Side-chain replacements in a nanobody against a NodB homology domain

The target is a NodB homology domain-containing protein from Paenibacillus, and the sequence used may be just one domain of it. The site is formed mostly by loops, with a helix alongside, and mixes aromatic, aliphatic and charged side chains.

Target sequence: MTNAFYRDQVAVLMYHHVHATDEGGITITPQLFKEQISHLQKLGYHFISLHQFKHYLNGSHIPHNAVLLTFDDGYESVYENVYPFLKQQHIPMVNFIMTETLPQVPHLPPTMTTQQLSIMSKETDLVENQSHTDALHHKTNNDDPDGDAYFTSKLPTSNGTIETDEQYHTRIVDDAKRSREQLHPVNKHAVDVVAYPFGIYTDTAIQYYQEGGFKYGFTIVETMATRQADLMKIPRINAGSPWITPGDLHDIIQSKIVS

The binder is a 125-residue nanobody that starts as: QVQLQESGGGTVQPGGSLKLSCSAAPELIPFLNGMGWFRQAPGQEREFVAGITLLYGFTYYADSVKGRFTISRDNAMNAVYLQMNSVKAEDTAVYYCAAKRDVASIKDEEKYDYWGQGTQVTVSS

Modelled complex:
Amino acid sequence: MTNAFYRDQVAVLMYHHVHATDEGGITITPQLFKEQISHLQKLGYHFISLHQFKHYLNGSHIPHNAVLLTFDDGYESVYENVYPFLKQQHIPMVNFIMTETLPQVPHLPPTMTTQQLSIMSKETDLVENQSHTDALHHKTNNDDPDGDAYFTSKLPTSNGTIETDEQYHTRIVDDAKRSREQLHPVNKHAVDVVAYPFGIYTDTAIQYYQEGGFKYGFTIVETMATRQADLMKIPRINAGSPWITPGDLHDIIQSKIVS
Amino acid sequence: QVQLQESGGGTVQPGGSLKLSCSAAPELIPFLNGMGWFRQAPGQEREFVAGITLLYGFTYYADSVKGRFTISRDNAMNAVYLQMNSVKAEDTAVYYCAAKRDVASIKDEEKYDYWGQGTQVTVSS
């Protein structure tokens, strides 16, 4: 029996690392992840694609109980432990890739290669490879939660000064362009969706990323996505932590339903 | 309604150490994205002490405690700790644990959704 818990809204779920060893609040085990997905399927949730989601935001119908799966940071564990499972289940997924990692610069945890992204894009229509910026997933000072993120802050220059407004503008727009260039060969659709590093953004940073060609932006503000949402501030619900059981995930989604 | 429970308060000598603990009710934990410590001395406004984001584990400190206090988390126990070292007389206050659903503005008291009852810390000779 399929239950209609909600209509005309989408639970956009956020995951990061899907790996057997504990890496804190951004890591969920492959077993727990699969149990979450199977539980939602049993309850009658409907997993949609980014394409369906964009059409919904632009006025199209969406199924009841709609869920969009998103994965931040481009971890190789998602390629290894998530992609085969979701492909077998015919479930769509969205990867948000830190494109600075694609030249095979060492990263911990390991991130996907261009070849792995290409394989997923060629093997199925279920995968979207979208942007988690090029080089903006960094902070200069961990003592200020909002003030030192690369996306939203003027950075020190090599000669000891701080960036001008013009230098900051150029850096953000160029980052957006580089991210799109790197992902174009490995995604079948336009690269125009970004998830903001750490969920930190300002209206100015968003404007600059739009100048670089982005039309949709995902946050970490935890509520349901509706067609009334600001397209550059689409909310997401964290599902990818080790303390979130399958039943907890259902209850969290239920608690966010917008009337 | 069970929310947050502080423990570990008490009397400590200047220059000494004390460790505060805060546990969240199990049913609350999946909804949380940040936790923090605030304090209030008699006749003073409540002020931010330290905070931690639960997703990335980033830590944040008020200038007055930086280098002396350490916030940490135990995923297995679903607990947050405040290790208070080199305590001073001005650290005397009621210490409150607080938790929030939104990761933004970890230092902003108004953005915290859940609060403990507080635990007294007294720094005296």
């Amino acid at each position: 029996m399929t239950n209609a818990f909600y209509r005309d809204q989408v639970a956009v779920l956020m995951y990061h690392h899907v790996h057997a060893t504990d890496e804190g609040g951004i890591t969920i085990t492959p077993q727990l992840f699969k149990e979450q997905i199977s539980h939602l399927q049993k309850l009658g949730y409907h997993f949609i694609s980014l394409h369906q989601f964009k059409h919904y935001l632009n006025g199209s119908h969406i199924p009841h109980n709609a869920v969009l799966l998103t994965f931040d940071d481009g971890y190789e564990s998602v390629y290894e432990n998530v992609y085969p499972f979701l492909k077998q289940q015919h479930i769509p997924m969205v990867n948000f890739i830190m494109t600075e990692t694609l030249p095979q610069v060492p990263h911990l945890p390991p991130t996907m290669t261009t070849q792995q992204l290409s394989i997923m894009s060629k093997e199925t229509d279920l995968v979207e490879n979208q942007s988690h910026t090029d080089a903006l997933h960094h902070k200069t000072n961990n003592d200020d939660p909002d003030g030192d993120a690369y996306f939203t802050s003027k950075l020190p220059t090599s000669n000891g000064t701080i960036e001008t407004d013009e230098q900051y503008h150029t850096r953000i727009v160029d980052d957006a362009k580089r991210s799109r260039e790197q992902l174009h060969p490995v995604n079948k659709h336009a690269v125009d969706v970004v998830a903001y590093p750490f969920g930190i953004y300002t209206d100015t940073a968003i404007q600059y990323y739009q100048e670089g060609g982005f039309k949709y932006g995902f946050t970490i503000v935890e509520t349901m996505a509706t067609r009334q949402a600001d397209l550059m501030k689409i909310p997401r619900i964290n599902a990818g932590s080790p303390w979130i059981t399958p039943g907890d995930l259902h209850d969290i989604i239920q608690s966010k339903i917008v009337s | 309604q069970v929310q947050l429970q502080e423990s570990g308060g008490g009397t400590v000598q200047p220059g000494g150490s004390l460790k505060l603990s805060c546990s969240a009710a199990p049913e609350l934990i999946p909804f949380l994205n940040g936790m923090g410590w605030f304090r209030q001395a008699p006749g003073q406004e409540r002020e931010f002490v330290a905070g931690i984001t639960l997703l990335y584990g980033f830590t944040y400190y008020a200038d007055s405690v930086k280098g002396r206090f350490t916030i940490s988390r135990d995923n297995a126990m679903n607990a947050v700790y405040l290790q208070m070292n080199s305590v001073k007389a001005e650290d005397t206050a009621v210490y409150y644990c607080a938790a929030k659903r939104d990761v933004a503005s970890i230092k902003d008291e108004e953005k915290y959704d859940y609060w403990g009852q507080g635990t007294q810390v007294t720094v005296s000779s």

Residues are numbered sequentially along each chain, without an antibody numbering scheme. Every structure and binding outcome here is predicted, and none is measured. Each candidate carries one or two replacements in the binder and is compared with the reference, the best design so far, which at first is the starting sequence.

What happens with I29F/T59Q, in CDR1 and CDR2? The pair is predicted to be tolerated, with no real gain, so the reference stays. The binder's F29 rests against the target's W243, as the isoleucine does. Position 59 remains peripheral, grazing the target's P145 and D146 in place of N142 and D143. The binder's F31 also reaches the target's D251, to no evident benefit.

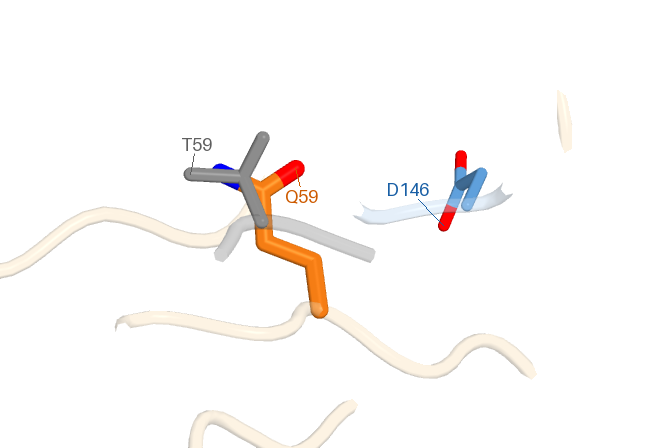
T59Q is shown near D146, with the old side chain gray, the new one orange and target residues blue. Dashes in these pictures mark polar contacts in a single prediction; only those that persist from model to model count as bonds in the text.

How does F31R/T59S compare? It ranks worse and is set aside. In the reference, the binder's F31 lies against the target's I252, while T59 only skims the surface. The model cannot place this candidate reliably. Putting a charged group beside a hydrophobic helix residue is a plausible cost, though T59S could contribute.

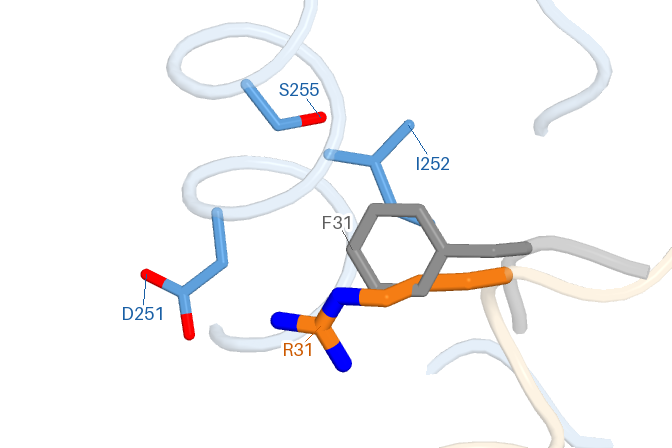
F31R is shown with the target's D251, I252 and S255.

What does L54I do in CDR2? The ranking is essentially unchanged, and leucine stays. L54 only brushes the target's G25 and W243, whereas isoleucine settles against W243, as does the binder's framework residue M77. Rearranging an aliphatic side chain of the same size apparently adds too little to matter.

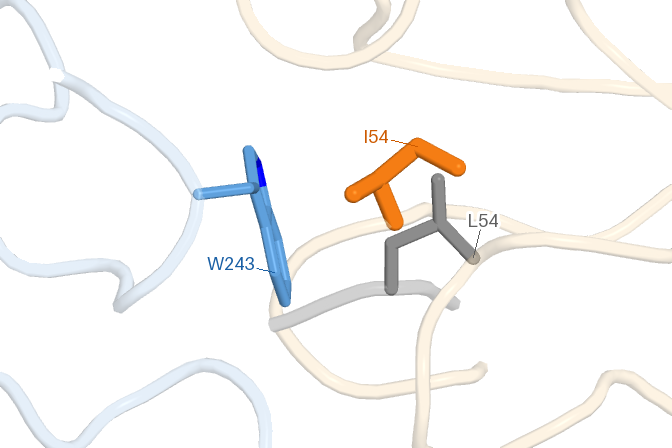
L54I is shown with the target's W243.

What follows from P30S/Y60F? The candidate is less likely to bind, by the model, and is dropped. The binder's P30 normally sits against the target's D248, and Y60 against D144 and P145. No dependable arrangement emerges for the candidate. Serine makes position 30 polar and more flexible, while phenylalanine removes a hydroxyl near an acidic loop, and either could be responsible.

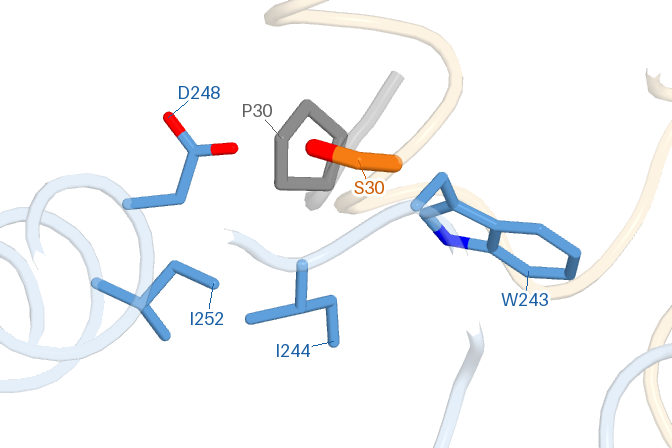
P30S, laid onto the earlier design's pose, is shown with the target's W243, I244, D248 and I252.

How does the binder fare with F31L/S105H, in CDR1 and CDR3? It ranks worse, leaving the reference as it is. Leucine keeps position 31 hydrophobic but removes the ring that meets the target's I252. Histidine enlarges a binder residue that has no consistent contact. The candidate's placement is uncertain, and the loss cannot be assigned to either replacement.

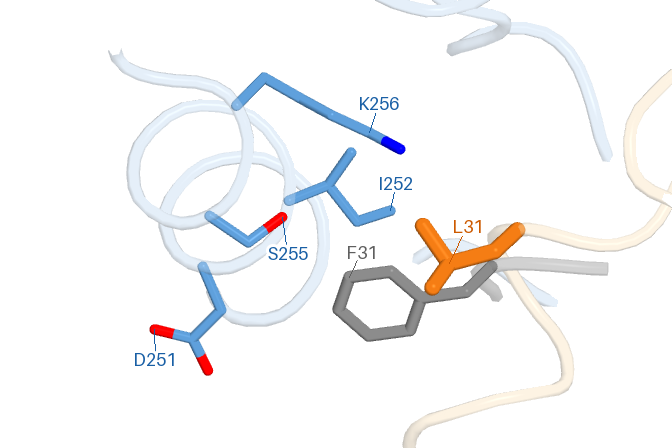
F31L is shown with the target's D251, I252, S255 and K256.

What is the effect of Y56Q/V103L? The combination is predicted to be damaging and is not kept. The binder's Y56 hydrogen-bonds to the target's H16 and nestles against I26 and F198, while V103 touches the target's I220. Glutamine can form hydrogen bonds but lacks tyrosine's broad ring, and leucine needs more room than valine. Both explanations are tentative, since no reliable complex is predicted.

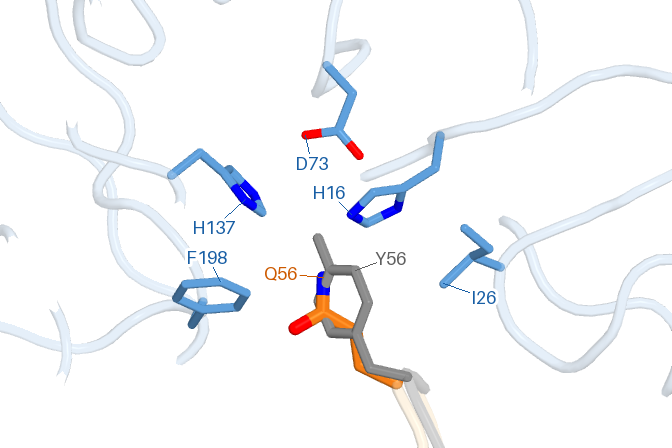
Y56Q is shown with the target's H16, I26, D73, H137 and F198.

What about L54F on its own? It ranks far better and becomes the reference. Where leucine makes only glancing contact, phenylalanine lies against the target's W243. Elsewhere, the binder's F31 reaches the target's D251 and the binder's R101 hydrogen-bonds to the target's S255. Because isoleucine also meets W243 without a gain, the advantage probably comes from the larger, flat aromatic surface, which suits a tryptophan partner.

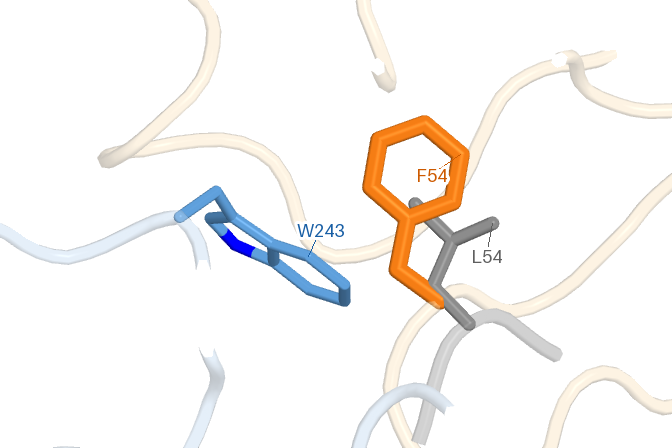
L54F is shown with the target's W243.

Where does P30Q/L55D leave the design? It is much less likely to bind, by the model, and the reference stands. The binder's P30 contacts the target's D248, and L55 lies against the target's H16 and I26. Aspartate would bring a charge into that partly hydrophobic spot, where shedding water is costly, and glutamine would lengthen position 30. With no trustworthy structure for the candidate, both remain suspects.

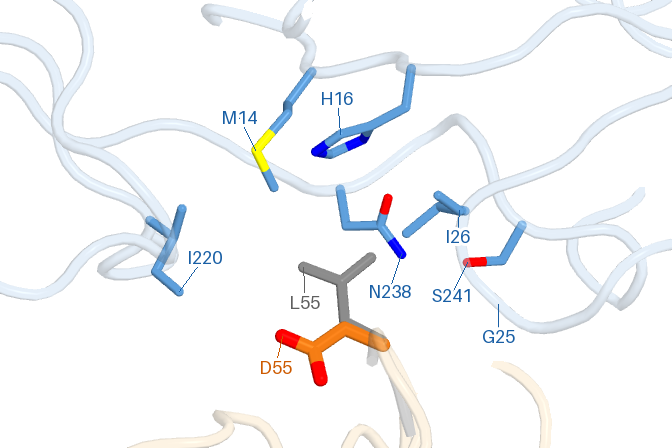
L55D, laid onto the earlier design's pose, is shown with the target's M14, H16, G25, I26, I220, N238 and S241.

What comes of T53F/D102N, in CDR2 and CDR3? The pair is expected to enhance affinity and is carried forward. The binder's T53 has no lasting contact, but F53 reaches the target's I220, a good match of nonpolar surfaces. Position 102 stays clear of the target before and after. The ring is the more visible explanation, although removing a negative charge may also help. The gain comes even though the binder's Y56 and R101 lose their hydrogen bonds to the target's H16 and S255, so those bonds appear dispensable.

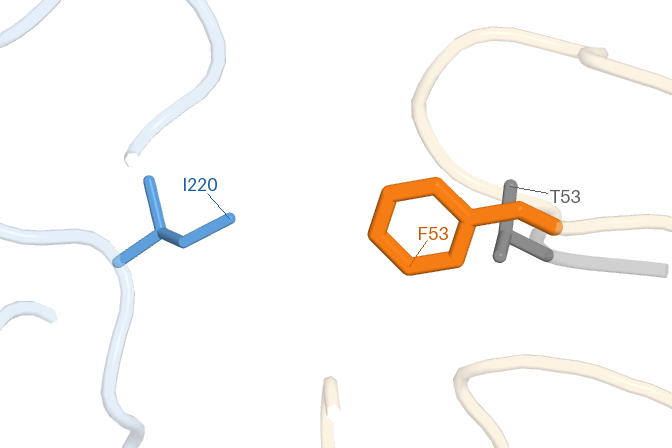
T53F is shown with the target's I220.

What does S105H do alone? This candidate ranks worse and is discarded. Serine makes no regular contact, and histidine only grazes the target's D146, while the binder's F58 loses its contact with the target's P145. The larger side chain may disturb the fit against this loop. The result also means that F31L need not be the cause of the earlier F31L/S105H loss.

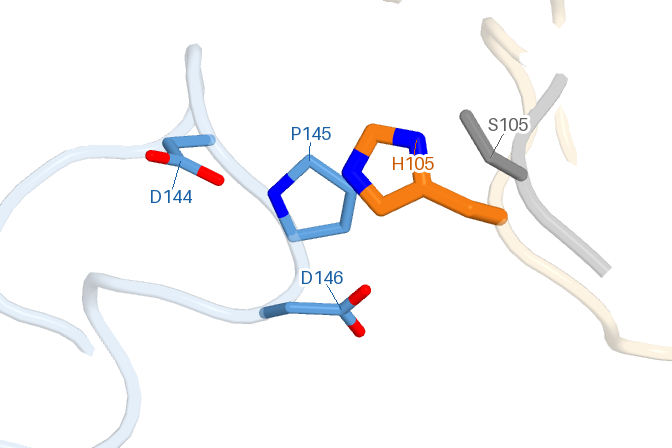
S105H is shown with the target's D144, P145 and D146.

How does P30A/I106V perform? The model finds it more likely to bind, making it the new reference. The binder's A30 keeps proline's contact with the target's D248. Position 106, which touches the target's P145 in the starting design, is by now disengaged with either isoleucine or valine. The contacts do not explain the gain. Alanine may let CDR1 relax while staying small, but its effect is not separated from that of I106V.

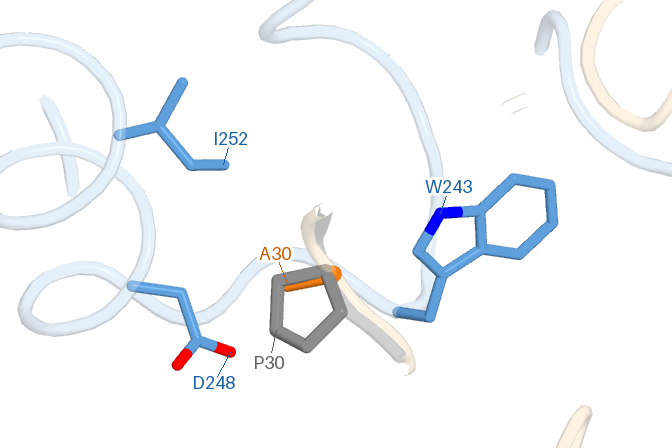
P30A is shown with the target's W243, D248 and I252.

What changes with N33Q/G57D, in CDR1 and CDR2? The pair is predicted to be advantageous and is adopted. The binder's longer Q33 preserves asparagine's hydrogen bond to the target's E222. G57 has no stable contact, whereas D57 hydrogen-bonds to the backbone of the target's G25. The binder's framework N75 now meets the target's E23 and P242 and hydrogen-bonds to the backbone of G24. The binder's R101 also no longer sits close to the like-charged K256 of the target. Added polar anchoring and less repulsion plausibly help, though neither replacement can be credited alone.

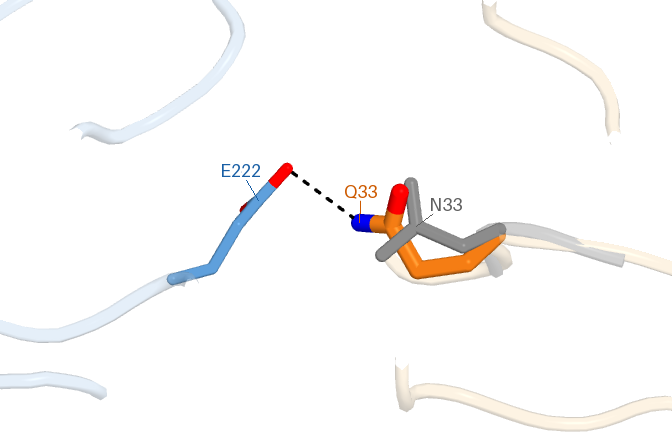
N33Q is shown with the target's E222.

What is the result of Q33H/F54S? It is expected to reduce affinity sharply, and the reference is retained. Serine removes the binder ring that lies against the target's W243, and histidine may not reproduce glutamine's hydrogen bond to the target's E222. The model finds no convincing placement. The earlier benefit of L54F points to the lost ring, without clearing Q33H.

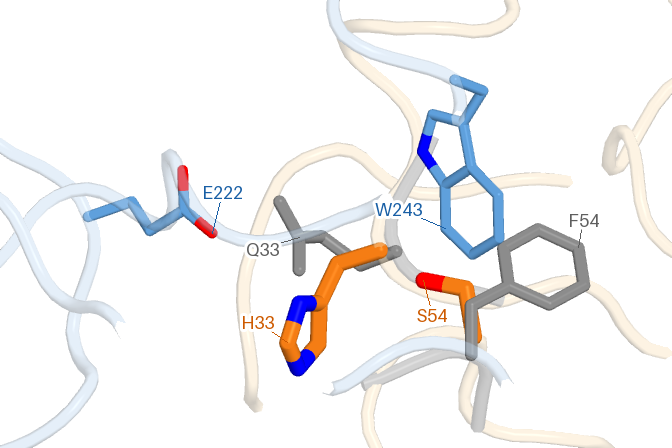
F54S and Q33H are shown with the target's E222 and W243.

How does I29P/F58W turn out? It ranks worse and goes no further. Proline gives up the contact that the binder's I29 makes with the target's W243, although the backbone of the binder's A30 gains a hydrogen bond to that tryptophan. W58 keeps phenylalanine's contacts with the target's P145 and F198 and adds K139. Meanwhile, the binder's F31 and F53 lose touch with the target's D251 and I220, respectively. The lost packing seems to outweigh the additions, whichever replacement drives it.

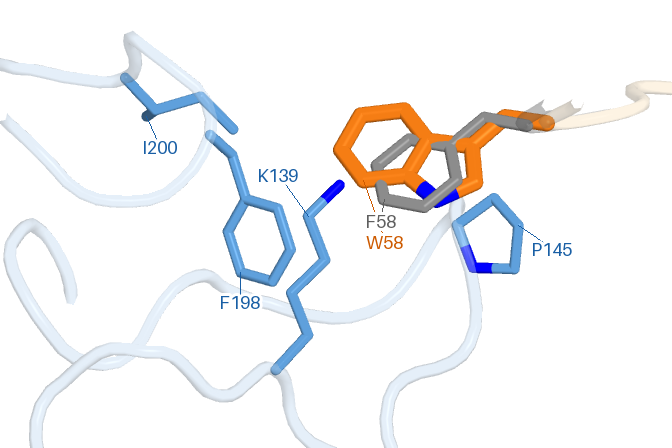
F58W is shown with the target's K139, P145, F198 and I200.

What does A30F bring? It is predicted to be severely damaging, so alanine stays. The binder's A30 sits against the target's D248, and with phenylalanine there the complex can no longer be modelled with confidence. The likely reason is a lack of room beside the helix. Crowding would also fit the P30Q result, but not P30S, where polarity or the accompanying Y60F may matter instead.

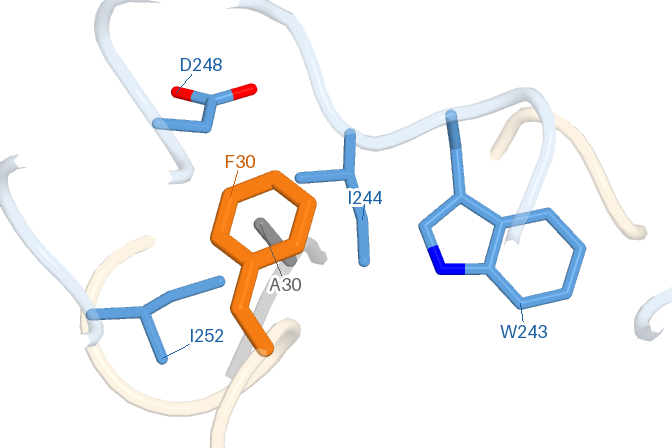
A30F is shown with the target's W243, I244, D248 and I252.

How does F54Y/Y60E, both in CDR2, compare? By the model it is less likely to bind, and it is not adopted. The binder's Y54 still lies against the target's W243. Y60 rests on the target's P145 and D146, whereas E60 puts a negative charge near D146, and the salt bridge from the binder's K107 to that aspartate disappears. New contacts from the binder's Y56 and F58 to the target's H16 and K139 do not compensate. Repulsion is the likeliest cause, though the added hydroxyl at position 54 is not tested alone.

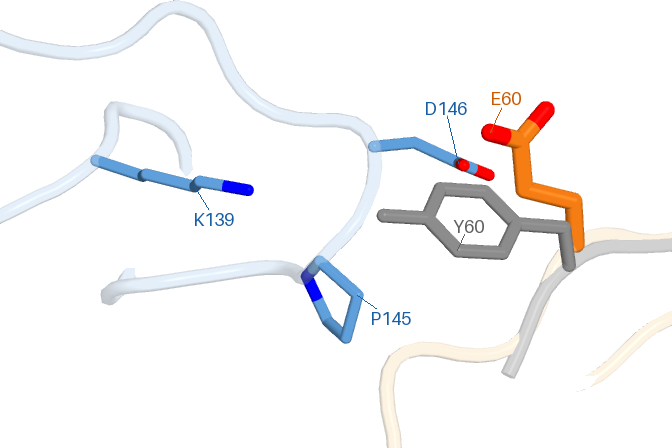
Y60E is shown with the target's K139, P145 and D146.

The best design overall carries P30A/N33Q/T53F/L54F/G57D/D102N/I106V. It ranks far better than the start, and its interface is predicted with confidence.

Its sequence is: QVQLQESGGGTVQPGGSLKLSCSAAPELIAFLQGMGWFRQAPGQEREFVAGIFFLYDFTYYADSVKGRFTISRDNAMNAVYLQMNSVKAEDTAVYYCAAKRNVASVKDEEKYDYWGQGTQVTVSS

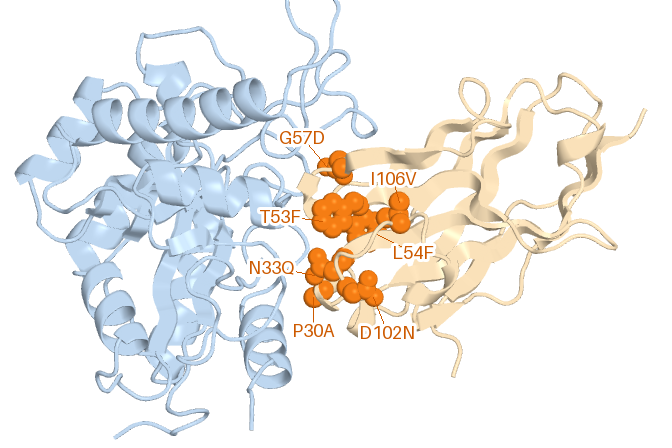
The whole final complex is shown with the target pale blue, the binder pale orange and the side chains that differ from the start as orange spheres.

For this target, the predictions favor a hydrophobic, largely aromatic CDR2. The clearest preference is for phenylalanine at binder position 54, against the target's W243, which the binder's I29, R73 and M77 also touch. The binder's F53 covers the target's I220, L55 and Y56 meet I26, and Y56 and F58 meet F198. In CDR1, the favored design has a small residue at position 30 beside the target's D248 and phenylalanine at 31 against D251 and I252.

Polar contacts complete the modelled interface. The binder's Q33 hydrogen-bonds to the target's E222, while D57, N75 and the L55 backbone bond to the target's main chain at G25, G24 and I26. The binder's Y60 rests on the target's P145 and D146, and its K66 and K107 form salt bridges with D146.

The predictions most directly disfavor a bulky ring at binder position 30 and histidine at 105. On weaker evidence from paired replacements, they also argue against proline at 29, charge at 31 or 55, loss of the ring at 54 or 56, and an acidic side chain at 60.